# Side-chain changes in an antibody Fv against a Roadblock/LAMTOR2 domain protein

Target, a Roadblock/LAMTOR2 domain-containing protein from Actinomycetes: MSDTSPPHPLTEILTSLRDRVMGVSESVLSTADGLLVVADTDSSHAESVAALAAATLGVGRRMADQAGVGALREVVARCGSGHVIVMAVGDRALLTVMGDDGLDLAALQRESPATVERLSRALAADVAR

Starting Fv: VH: QVQLQQSGPRLVRPSQTLSLTCAISGDSVTNYGYGWSWIRQSPSRGLEWLGRTMQLSYWRNDYAVSVKSRITVNPDTSRNQFTLQLNSVTPEDTALYYCARAGIFTKGFDIWGQGTLVTVSS VL: QSALTQPASVSGSPGQSITISCTGTSSDVGFGDYVSWYQQHPDKAPKVLLYEVSRRASGVSSRFSGSKSGNTASLTISGLQAEDQADYHCSSRTKNFTFVFGGGTKLTVL

Modelled complex:
Amino acid sequence: MSDTSPPHPLTEILTSLRDRVMGVSESVLSTADGLLVVADTDSSHAESVAALAAATLGVGRRMADQAGVGALREVVARCGSGHVIVMAVGDRALLTVMGDDGLDLAALQRESPATVERLSRALAADVAR
Amino acid sequence: QVQLQQSGPRLVRPSQTLSLTCAISGDSVTNYGYGWSWIRQSPSRGLEWLGRTMQLSYWRNDYAVSVKSRITVNPDTSRNQFTLQLNSVTPEDTALYYCARAGIFTKGFDIWGQGTLVTVSS
Amino acid sequence: QSALTQPASVSGSPGQSITISCTGTSSDVGFGDYVSWYQQHPDKAPKVLLYEVSRRASGVSSRFSGSKSGNTASLTISGLQAEDQADYHCSSRTKNFTFVFGGGTKLTVL
């Protein structure tokens, strides 16, 4: 059954990232305190990812403060079969990207700024309503 | 000019279900990331948030622990409204009931309905 | 018993500043920055004053300010005016994405 309605702009932004960056398997947009907003995944674990992303970024910020290396920008977890990257989207949201064995980190780094900016603008538009 | 207009019975007997409706104008119940809540107020407990429905990439419902076993909040997209169902009421559920909007990124509960005083008694 | 603790009443004279506290836990006020403050005049619905701890809602005077330290948020009203006499409620989102309110504070302007 196809849905002919245009997808929500936030959903399109996440699917565009997956289409543009080889090896991105899933992504989750959440609030800074871990509320799931939108996910590009078929998995029912997206709410757990949102909560863990908030905790991960929080711990990362404390580590950056302790080490005196400036404001945290993102956290990258290199794993046995892929990567998990948590990055800030403005001051109120987080984007978590999960990549498999074939994740193109260089492409992700090139595409992330535009993706974060599109998400920030879409979230700001919703707030203004 | 978002407005919330409440309707529903003002007297409910103990053990029955309290049902209220909140009609939305100037906005949509499907507005992405906006939570549509029920909040009640009584002299003994003050303001008490009961629950909400919210559309994200999925419909999400959240309920206060105190009423979680008895409450349902449902959207009605065809009528652009949302409802409260509170089962098995007792006189302690007597309160002034409000509907209100709050977005996950917005300005708190920025739009409130007019309030409906519901009395639960025999 | 309300989930957040506020003083039951506070009073001040015109021109003075007053502060209303709102104490919760690490699971609500201390979790994230989703504290809001509401003003309620008799027989009216609450009206949002501040959100995200310290951001003023549209049309709210700069006399209203907010802050948070640990598990306690504060609303400060400077230059107190007669029309500030009302009930004031704090609220917070919880780590479980529910909301809790304080018991309310009645402000009397002498």

The structures and all effects on binding were predicted by a model, not measured. Numbering is sequential along each chain, without an antibody scheme. Binder residues are marked heavy or light, and all others belong to the target.

The site centered on the target's Asp33–Leu36 loop and the flanking strand residues Thr31 and Val37. CDR-L1 and CDR-L3 surrounded Asp33, CDR-H2 lay along Leu35 to Val38, and CDR-L2 formed salt bridges with Asp91 and Arg92. CDR-H1 reached His8 and Leu10 and, like CDR-H3, met the C-terminal helix that carries Asp126. Each mutant was compared with its parent, the best design up to that point.

## Light p.Phe31Lys and p.Phe97Asn

Together, light p.Phe31Lys and p.Phe97Asn were predicted to destabilize the complex, and the parent was kept. Light Phe31 in CDR-L1 had rested against Asp33, while light Phe97 in CDR-L3 covered Asp33, Gly34 and Leu35. Neither new side chain could be placed reliably. Loss of aromatic cover over the loop was a plausible cause, though the changes were not tested separately.

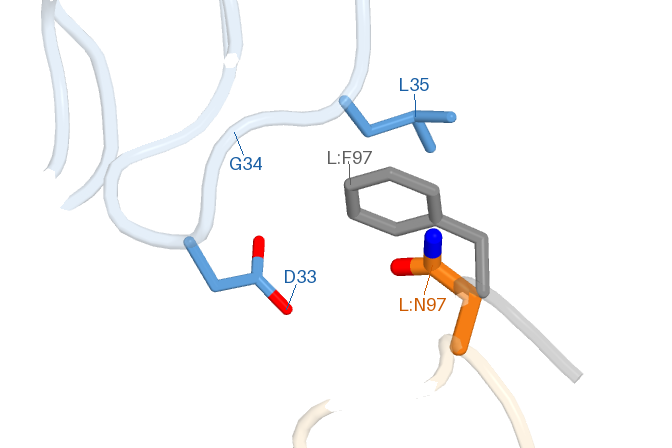
Light p.Phe97Asn, with the old side chain in gray, the new one in orange, and target Asp33, Gly34 and Leu35 in blue. Only one of the repeated predictions is pictured each time, with dashes for its possible hydrogen bonds; only those that persist from model to model count as bonds in the text.

## Light p.Arg55Tyr and p.Arg93Tyr

Computed binding went up with light p.Arg55Tyr and p.Arg93Tyr, and both were carried forward. In CDR-L2, light residue 55 traded a salt bridge with Asp91 for packing against Arg129. In CDR-L3, light residue 93 gave up its salt bridge with Asp33 but now hydrogen-bonded to that residue and packed against it.

Heavy Lys107 took over as the charged partner of Asp33, which light Phe97 no longer touched, and heavy Met54 replaced heavy Ile104 against Leu35. Asp33 thus gained a tyrosine while keeping a counter-charge, which may explain the improvement, although either change could have contributed.

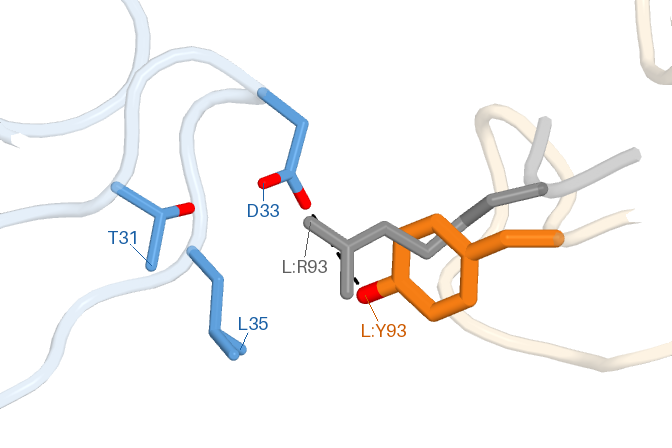
Light p.Arg93Tyr with target Thr31, Asp33 and Leu35.

## Light p.Ser58Asp and p.Tyr93Trp

Light p.Ser58Asp with p.Tyr93Trp left computed binding about the same, so neither was adopted. Light Ser58 in CDR-L2 had made no lasting contact, and the aspartate only grazed Arg129. Light Trp93 preserved the hydrogen bond and packing with Asp33 and also reached Leu35. New bonds from the heavy Leu56 backbone to His8 and from heavy Arg60 to Glu47 brought no net gain. Either aromatic hydrogen-bond donor seemed acceptable beside Asp33.

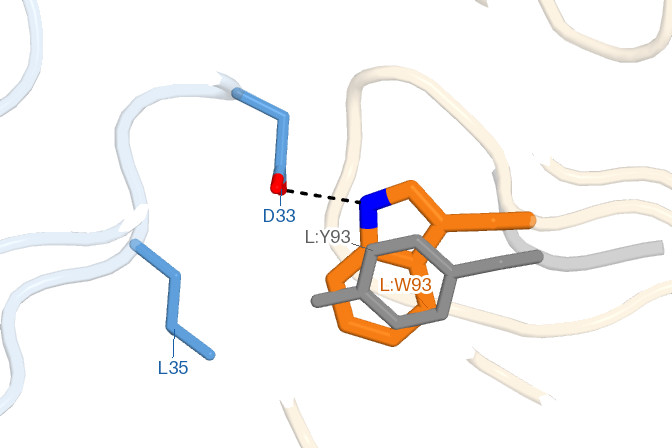
Light p.Tyr93Trp beside target Asp33 and Leu35.

## Heavy p.Arg60Ser

The CDR-H2 change heavy p.Arg60Ser was computed to be unfavorable and was dropped. Heavy Arg60 had lain against Leu35, whereas the serine's placement was uncertain. Serine was probably too short to cover the leucine, and it lacked the charge for the Glu47 salt bridge seen in the preceding mutant.

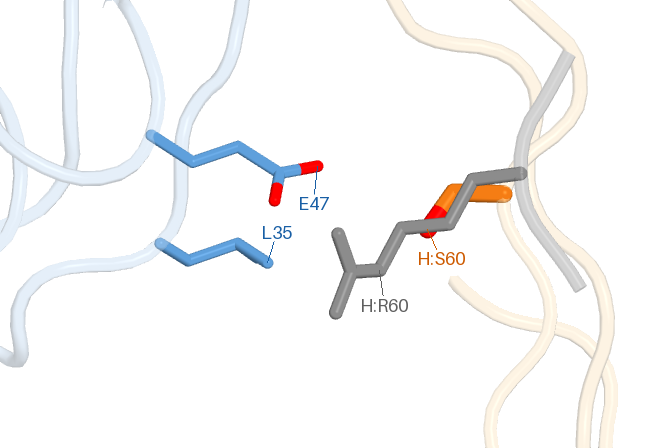
Heavy p.Arg60Ser with target Leu35 and Glu47.

## Heavy p.Tyr32His

Heavy p.Tyr32His, in CDR-H1, had no clear effect on predicted affinity, and the tyrosine stayed. Its ring had spanned His8, Pro9 and Leu10. The smaller histidine touched only His8 but also hydrogen-bonded to it, so the polar gain may have offset the lost packing.

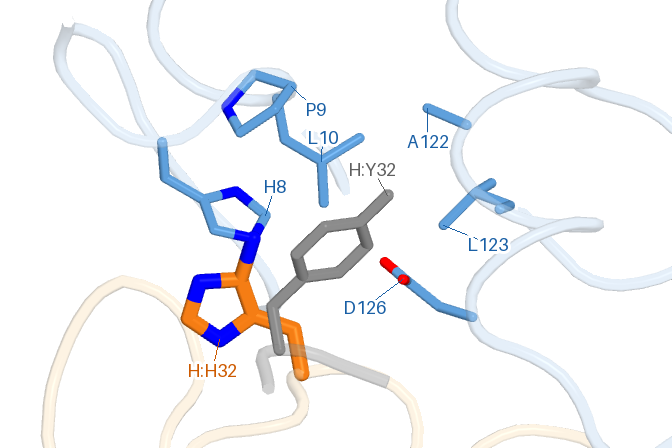
Heavy p.Tyr32His near target His8, Pro9, Leu10, Ala122 and Leu123.

## Heavy p.Gly108Arg

Heavy p.Gly108Arg was predicted to stabilize the complex, and this mutant became the parent. The CDR-H3 glycine had no persistent contact, but arginine reached across to hydrogen-bond with the Asp126 backbone. Nearby, heavy Thr106 gained backbone and side-chain hydrogen bonds with Asp126 and packed against Arg92. A long cationic donor plausibly suited this end of the helix, with its acidic side chain and available carbonyls.

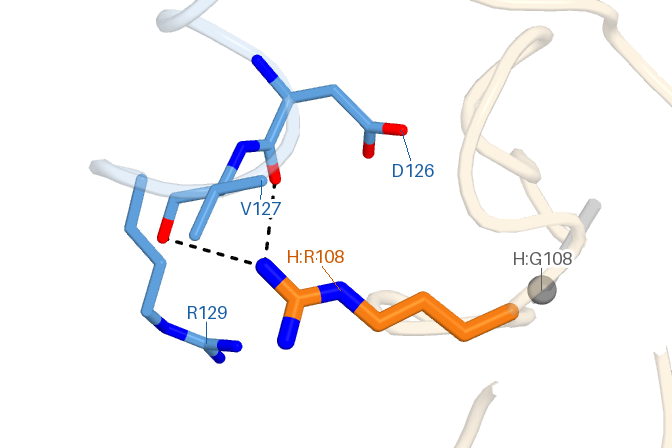
Heavy p.Gly108Arg with target Asp126, Val127 and Arg129.

## Heavy p.Ile104Asn

With heavy p.Ile104Asn the Fv was less likely to bind, by the model, and the parent stood. The CDR-H3 isoleucine had packed against Val37, while asparagine merely brushed Thr31. Heavy Tyr32 also exchanged its Pro9 contact for one with Val38. The likely cost was replacing a hydrophobic partner for the valine with an amide that found no hydrogen bond to the target.

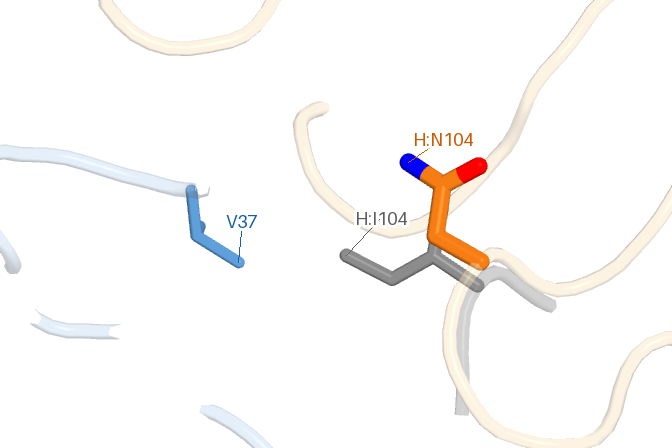
Heavy p.Ile104Asn beside target Val37.

## Heavy p.Gly33Asn

In CDR-H1, heavy p.Gly33Asn was expected to enhance affinity and was retained. Where glycine had offered no regular contact, asparagine hydrogen-bonded to the backbone of Ala122 and Ala125 and packed against Leu123 and Ala125. Heavy Tyr32 also settled onto Ala122 and Leu123. The amide appeared to cap the end of the helix, outweighing the packing that heavy Thr106 and light Glu52 lost at Arg92.

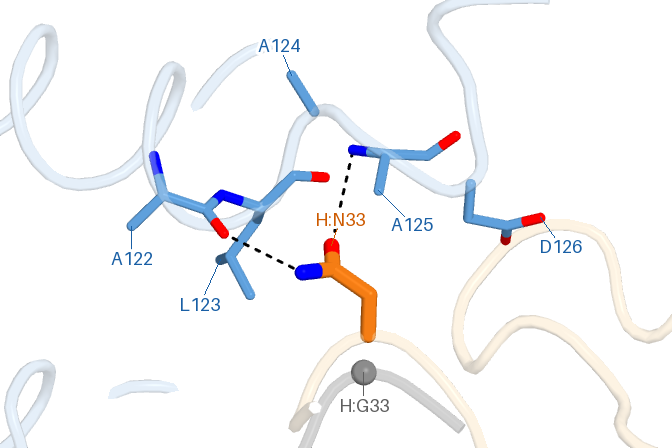
Heavy p.Gly33Asn with target Ala122 through Asp126.

## Heavy p.Gly103Arg and light p.Phe97Arg

Computed binding went down sharply when heavy p.Gly103Arg was combined with light p.Phe97Arg, and both were discarded. Heavy Gly103 in CDR-H3 had scarcely reached Asp126, whereas the arginine packed against it and formed a salt bridge. Light Arg97 kept the Leu35 contact and replaced packing against Gly34 with a hydrogen bond to its backbone.

Heavy Thr106 regained Arg92, but heavy Asn33 lost its Ala122 bond and Ala125 packing, and heavy Phe105 lost a backbone bond with Asp126. The new polar contacts may have come at the expense of a better fit on the helix, though neither arginine could be blamed alone.

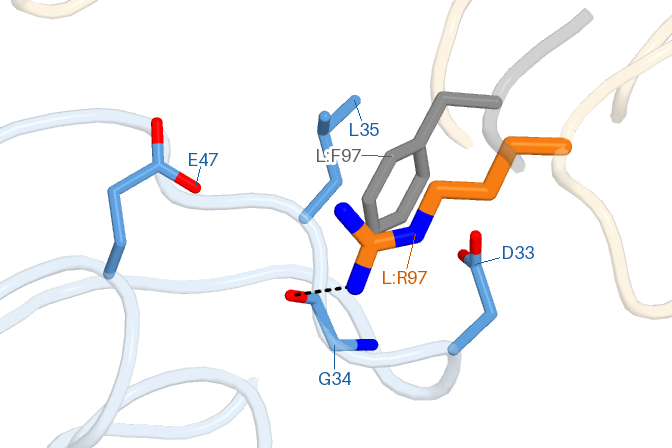
Light p.Phe97Arg with target Asp33, Gly34, Leu35 and Glu47.

## Heavy p.Arg108Gln

Heavy p.Arg108Gln was expected to reduce affinity, so the arginine remained. In this parent it had held Asp126 by both a salt bridge and a hydrogen bond to the backbone. Glutamine, shorter and neutral, kept no stable contact. Heavy Tyr32 also came away from Ala122 and Leu123, and heavy Asn33 lost its Ala122 bond, suggesting that the arginine helped seat the helix against CDR-H1.

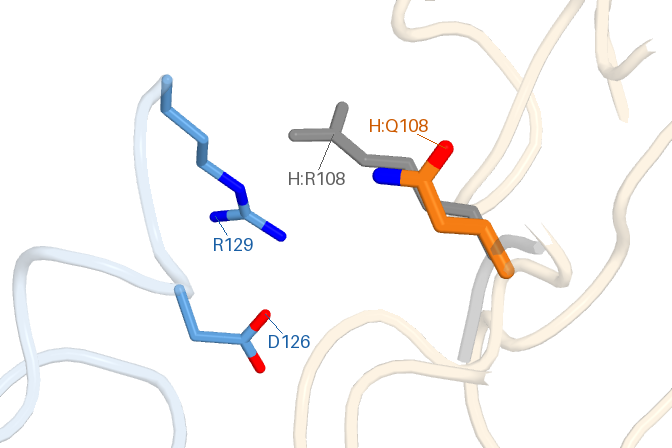
Heavy p.Arg108Gln near target Asp126 and Arg129.

## Heavy p.Leu56Tyr and light p.Phe97Ser

The pairing of heavy p.Leu56Tyr and light p.Phe97Ser was computed to be strongly unfavorable and was not kept. In CDR-H2, heavy Tyr56 retained Val37 and added Leu36 but lost the leucine's backbone bond to His8. Light Ser97 left Gly34 and Leu35 without their aromatic partner. Heavy Asn33 also lost its hold on Ala122 and Leu123, as did heavy Ser57 on Val38. Extra bulk in one place and a gap in another may both have disturbed the fit.

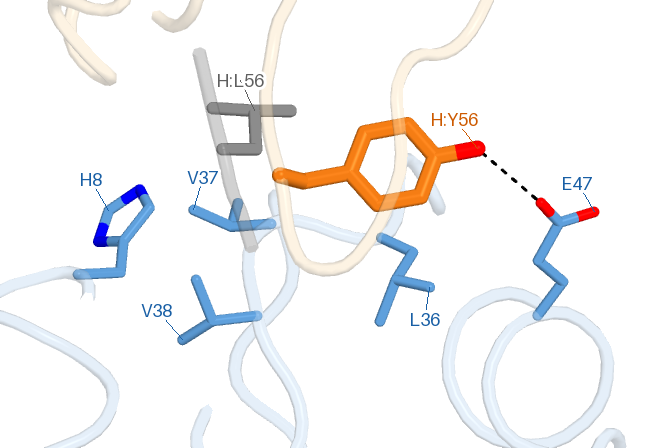
Heavy p.Leu56Tyr among target His8, Leu36, Val37, Val38 and Glu47.

## Heavy p.Thr106Asn and light p.Tyr93Lys

Heavy p.Thr106Asn plus light p.Tyr93Lys was predicted to destabilize the complex, leaving the parent in place. Heavy Thr106 had packed against Asp126 and bonded to it through backbone and side chain, but asparagine only leaned on Arg92. Light Lys93 stayed against Asp33, with a salt bridge replacing the hydrogen bond. Heavy Asn33 lost its helix packing and ceded its Ala122 bond to heavy Tyr32. A looser grip on the helix, loss of the ring at Asp33, or both could have been responsible.

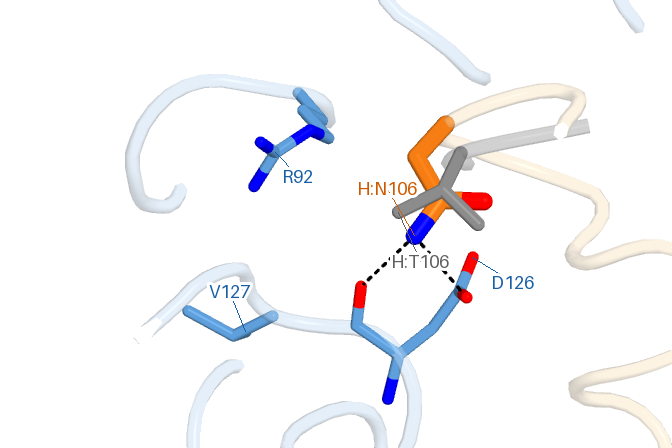
Heavy p.Thr106Asn with target Arg92, Asp126 and Val127.

## Heavy p.Tyr34Phe and p.Phe105Leu

The mutant bearing heavy p.Tyr34Phe and p.Phe105Leu was more likely to bind, by the model, and became the parent. Without the hydroxyl, heavy Phe34 in CDR-H1 contacted Asp126 as well as Ala125. In CDR-H3, heavy Leu105 kept Thr31, Arg92 and the backbone bond with Asp126 but gave up packing against Ala93, Leu123, Asp126 and Val127.

Heavy Ile104 gained a backbone bond with Asp126, heavy Leu56 reached Leu35, and light Glu52 packed against Arg92 again. The heavy Arg108 salt bridge and the heavy Leu56 bond to His8 were lost. Smaller side chains may have let the loops sit better, but the contacts did not clearly explain the gain or assign it to either change.

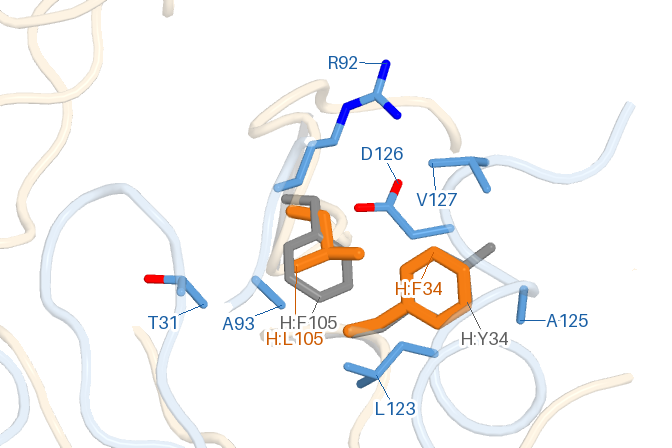
Heavy p.Phe105Leu and p.Tyr34Phe with target Thr31, Arg92, Ala93, Leu123 and Ala125 through Val127.

## Heavy p.Thr106Arg and light p.Phe97Ala

Heavy p.Thr106Arg with light p.Phe97Ala lowered computed binding, and neither was carried on. The arginine formed a salt bridge with Asp91 and still touched Asp126, but it lost the threonine's hydrogen bonds and brought positive charge close to Arg92. Light Ala97 no longer reached Gly34 or Leu35. Light Glu52 ended up near the like-charged Asp91, and heavy Arg60 lost its salt bridge with Glu47. Repulsion and lost contacts probably outweighed the new ion pair.

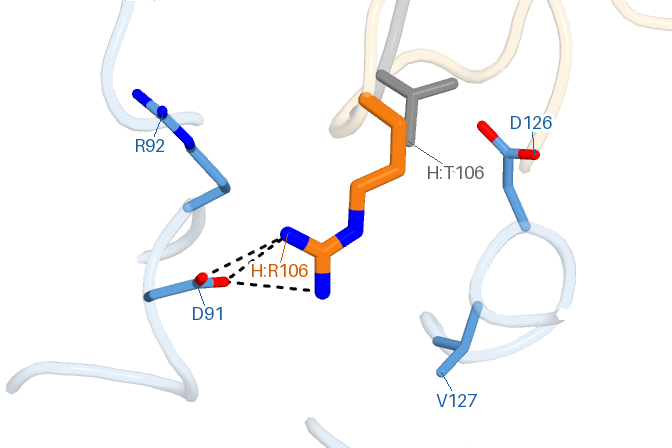
Heavy p.Thr106Arg near target Asp91, Arg92, Asp126 and Val127.

## Heavy p.Asn33Leu

Reduced affinity was expected for heavy p.Asn33Leu, so the asparagine was kept. Leucine still packed against Leu123 and Ala125, but its side chain could not hydrogen-bond to the Ala122 backbone. Heavy Tyr32 picked up that bond while losing Leu123, and heavy Phe34 left Ala125 and Asp126. Since asparagine outranked both glycine and the similarly sized leucine, its amide seemed to matter beyond filling space.

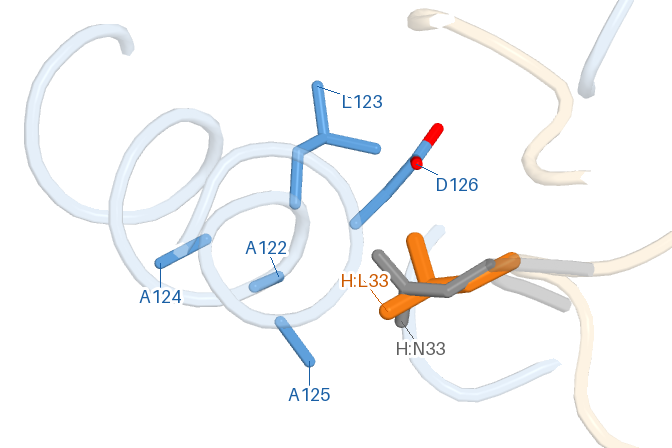
Heavy p.Asn33Leu beside target Ala122 through Asp126.

## Heavy p.Met54Leu

Heavy p.Met54Leu, in CDR-H2, was computed to be roughly neutral and was not adopted. The branched leucine did not maintain the methionine's contact with Leu35, while heavy Tyr32 gained a bond to the Ala122 backbone. Heavy Leu56, heavy Arg60 and light Phe97 also touched Leu35, perhaps making the methionine redundant.

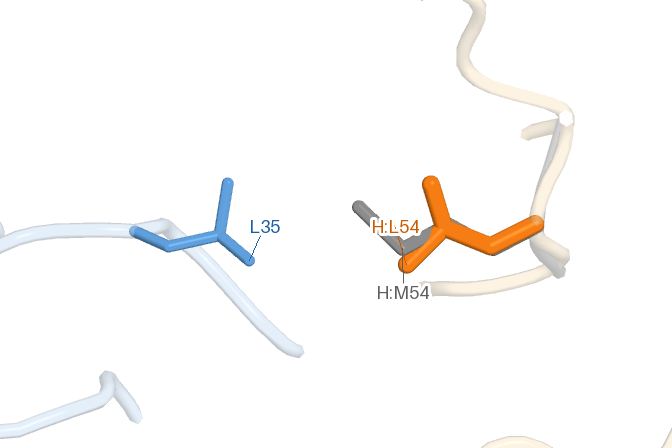
Heavy p.Met54Leu with target Leu35.

## Heavy p.Met54Ser

Computed binding was essentially unchanged by heavy p.Met54Ser, and the parent was retained. Serine likewise lost the Leu35 contact, this time with no gain elsewhere. That a small polar residue did about as well suggested that this packing contributed little.

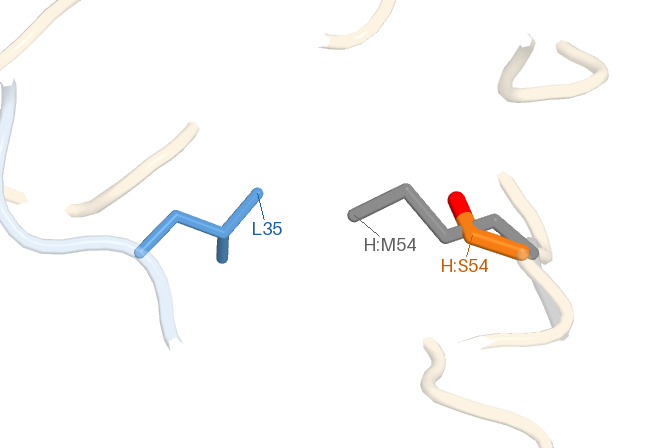
Heavy p.Met54Ser with target Leu35.

## The resulting design and what the target favored

The best design carried heavy p.Gly33Asn, p.Tyr34Phe, p.Phe105Leu and p.Gly108Arg, with light p.Arg55Tyr and p.Arg93Tyr. By the model, it was far more likely to bind than the start, and its interface was confidently predicted.

Its sequence: VH: QVQLQQSGPRLVRPSQTLSLTCAISGDSVTNYNFGWSWIRQSPSRGLEWLGRTMQLSYWRNDYAVSVKSRITVNPDTSRNQFTLQLNSVTPEDTALYYCARAGILTKRFDIWGQGTLVTVSS VL: QSALTQPASVSGSPGQSITISCTGTSSDVGFGDYVSWYQQHPDKAPKVLLYEVSYRASGVSSRFSGSKSGNTASLTISGLQAEDQADYHCSSYTKNFTFVFGGGTKLTVL

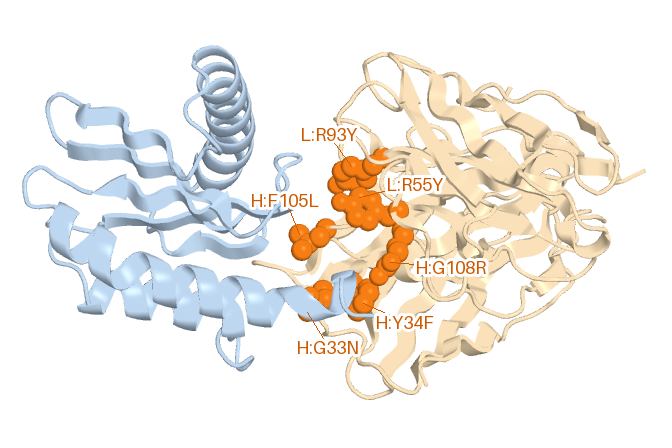
The whole final complex, with the target in pale blue, the binder in pale orange, and side chains that differ from the start as orange spheres.

At the target's Ala122–Asp126 helix end, the predictions favored well-placed hydrogen-bond donors. Single changes supported an amide at heavy 33 and the reach and charge of arginine at heavy 108. Paired changes pointed to threonine at heavy 106, and to phenylalanine at heavy 34 together with leucine at heavy 105.

Along Gly34 to Val37, they favored nonpolar cover from isoleucine at heavy 104 and the long side chain of heavy Arg60, which also paired with Glu47. Light Phe97 probably belonged here too: every mutant lacking it fared worse, though each carried a second change. At Asp33, paired changes suggested an aromatic donor at light 93, with heavy Lys107 supplying the counter-charge. Heavy 54 was tolerant, and heavy 32 accepted histidine.

The predictions argued against making the residues that cover the loop and strand small or polar, heavy 54 excepted, and against sacrificing hydrogen bonds to the helix. A salt bridge alone was a poor guide, since mutants that formed one from heavy 103, heavy 106 or a lysine at light 93 all lost other contacts and had lower computed binding.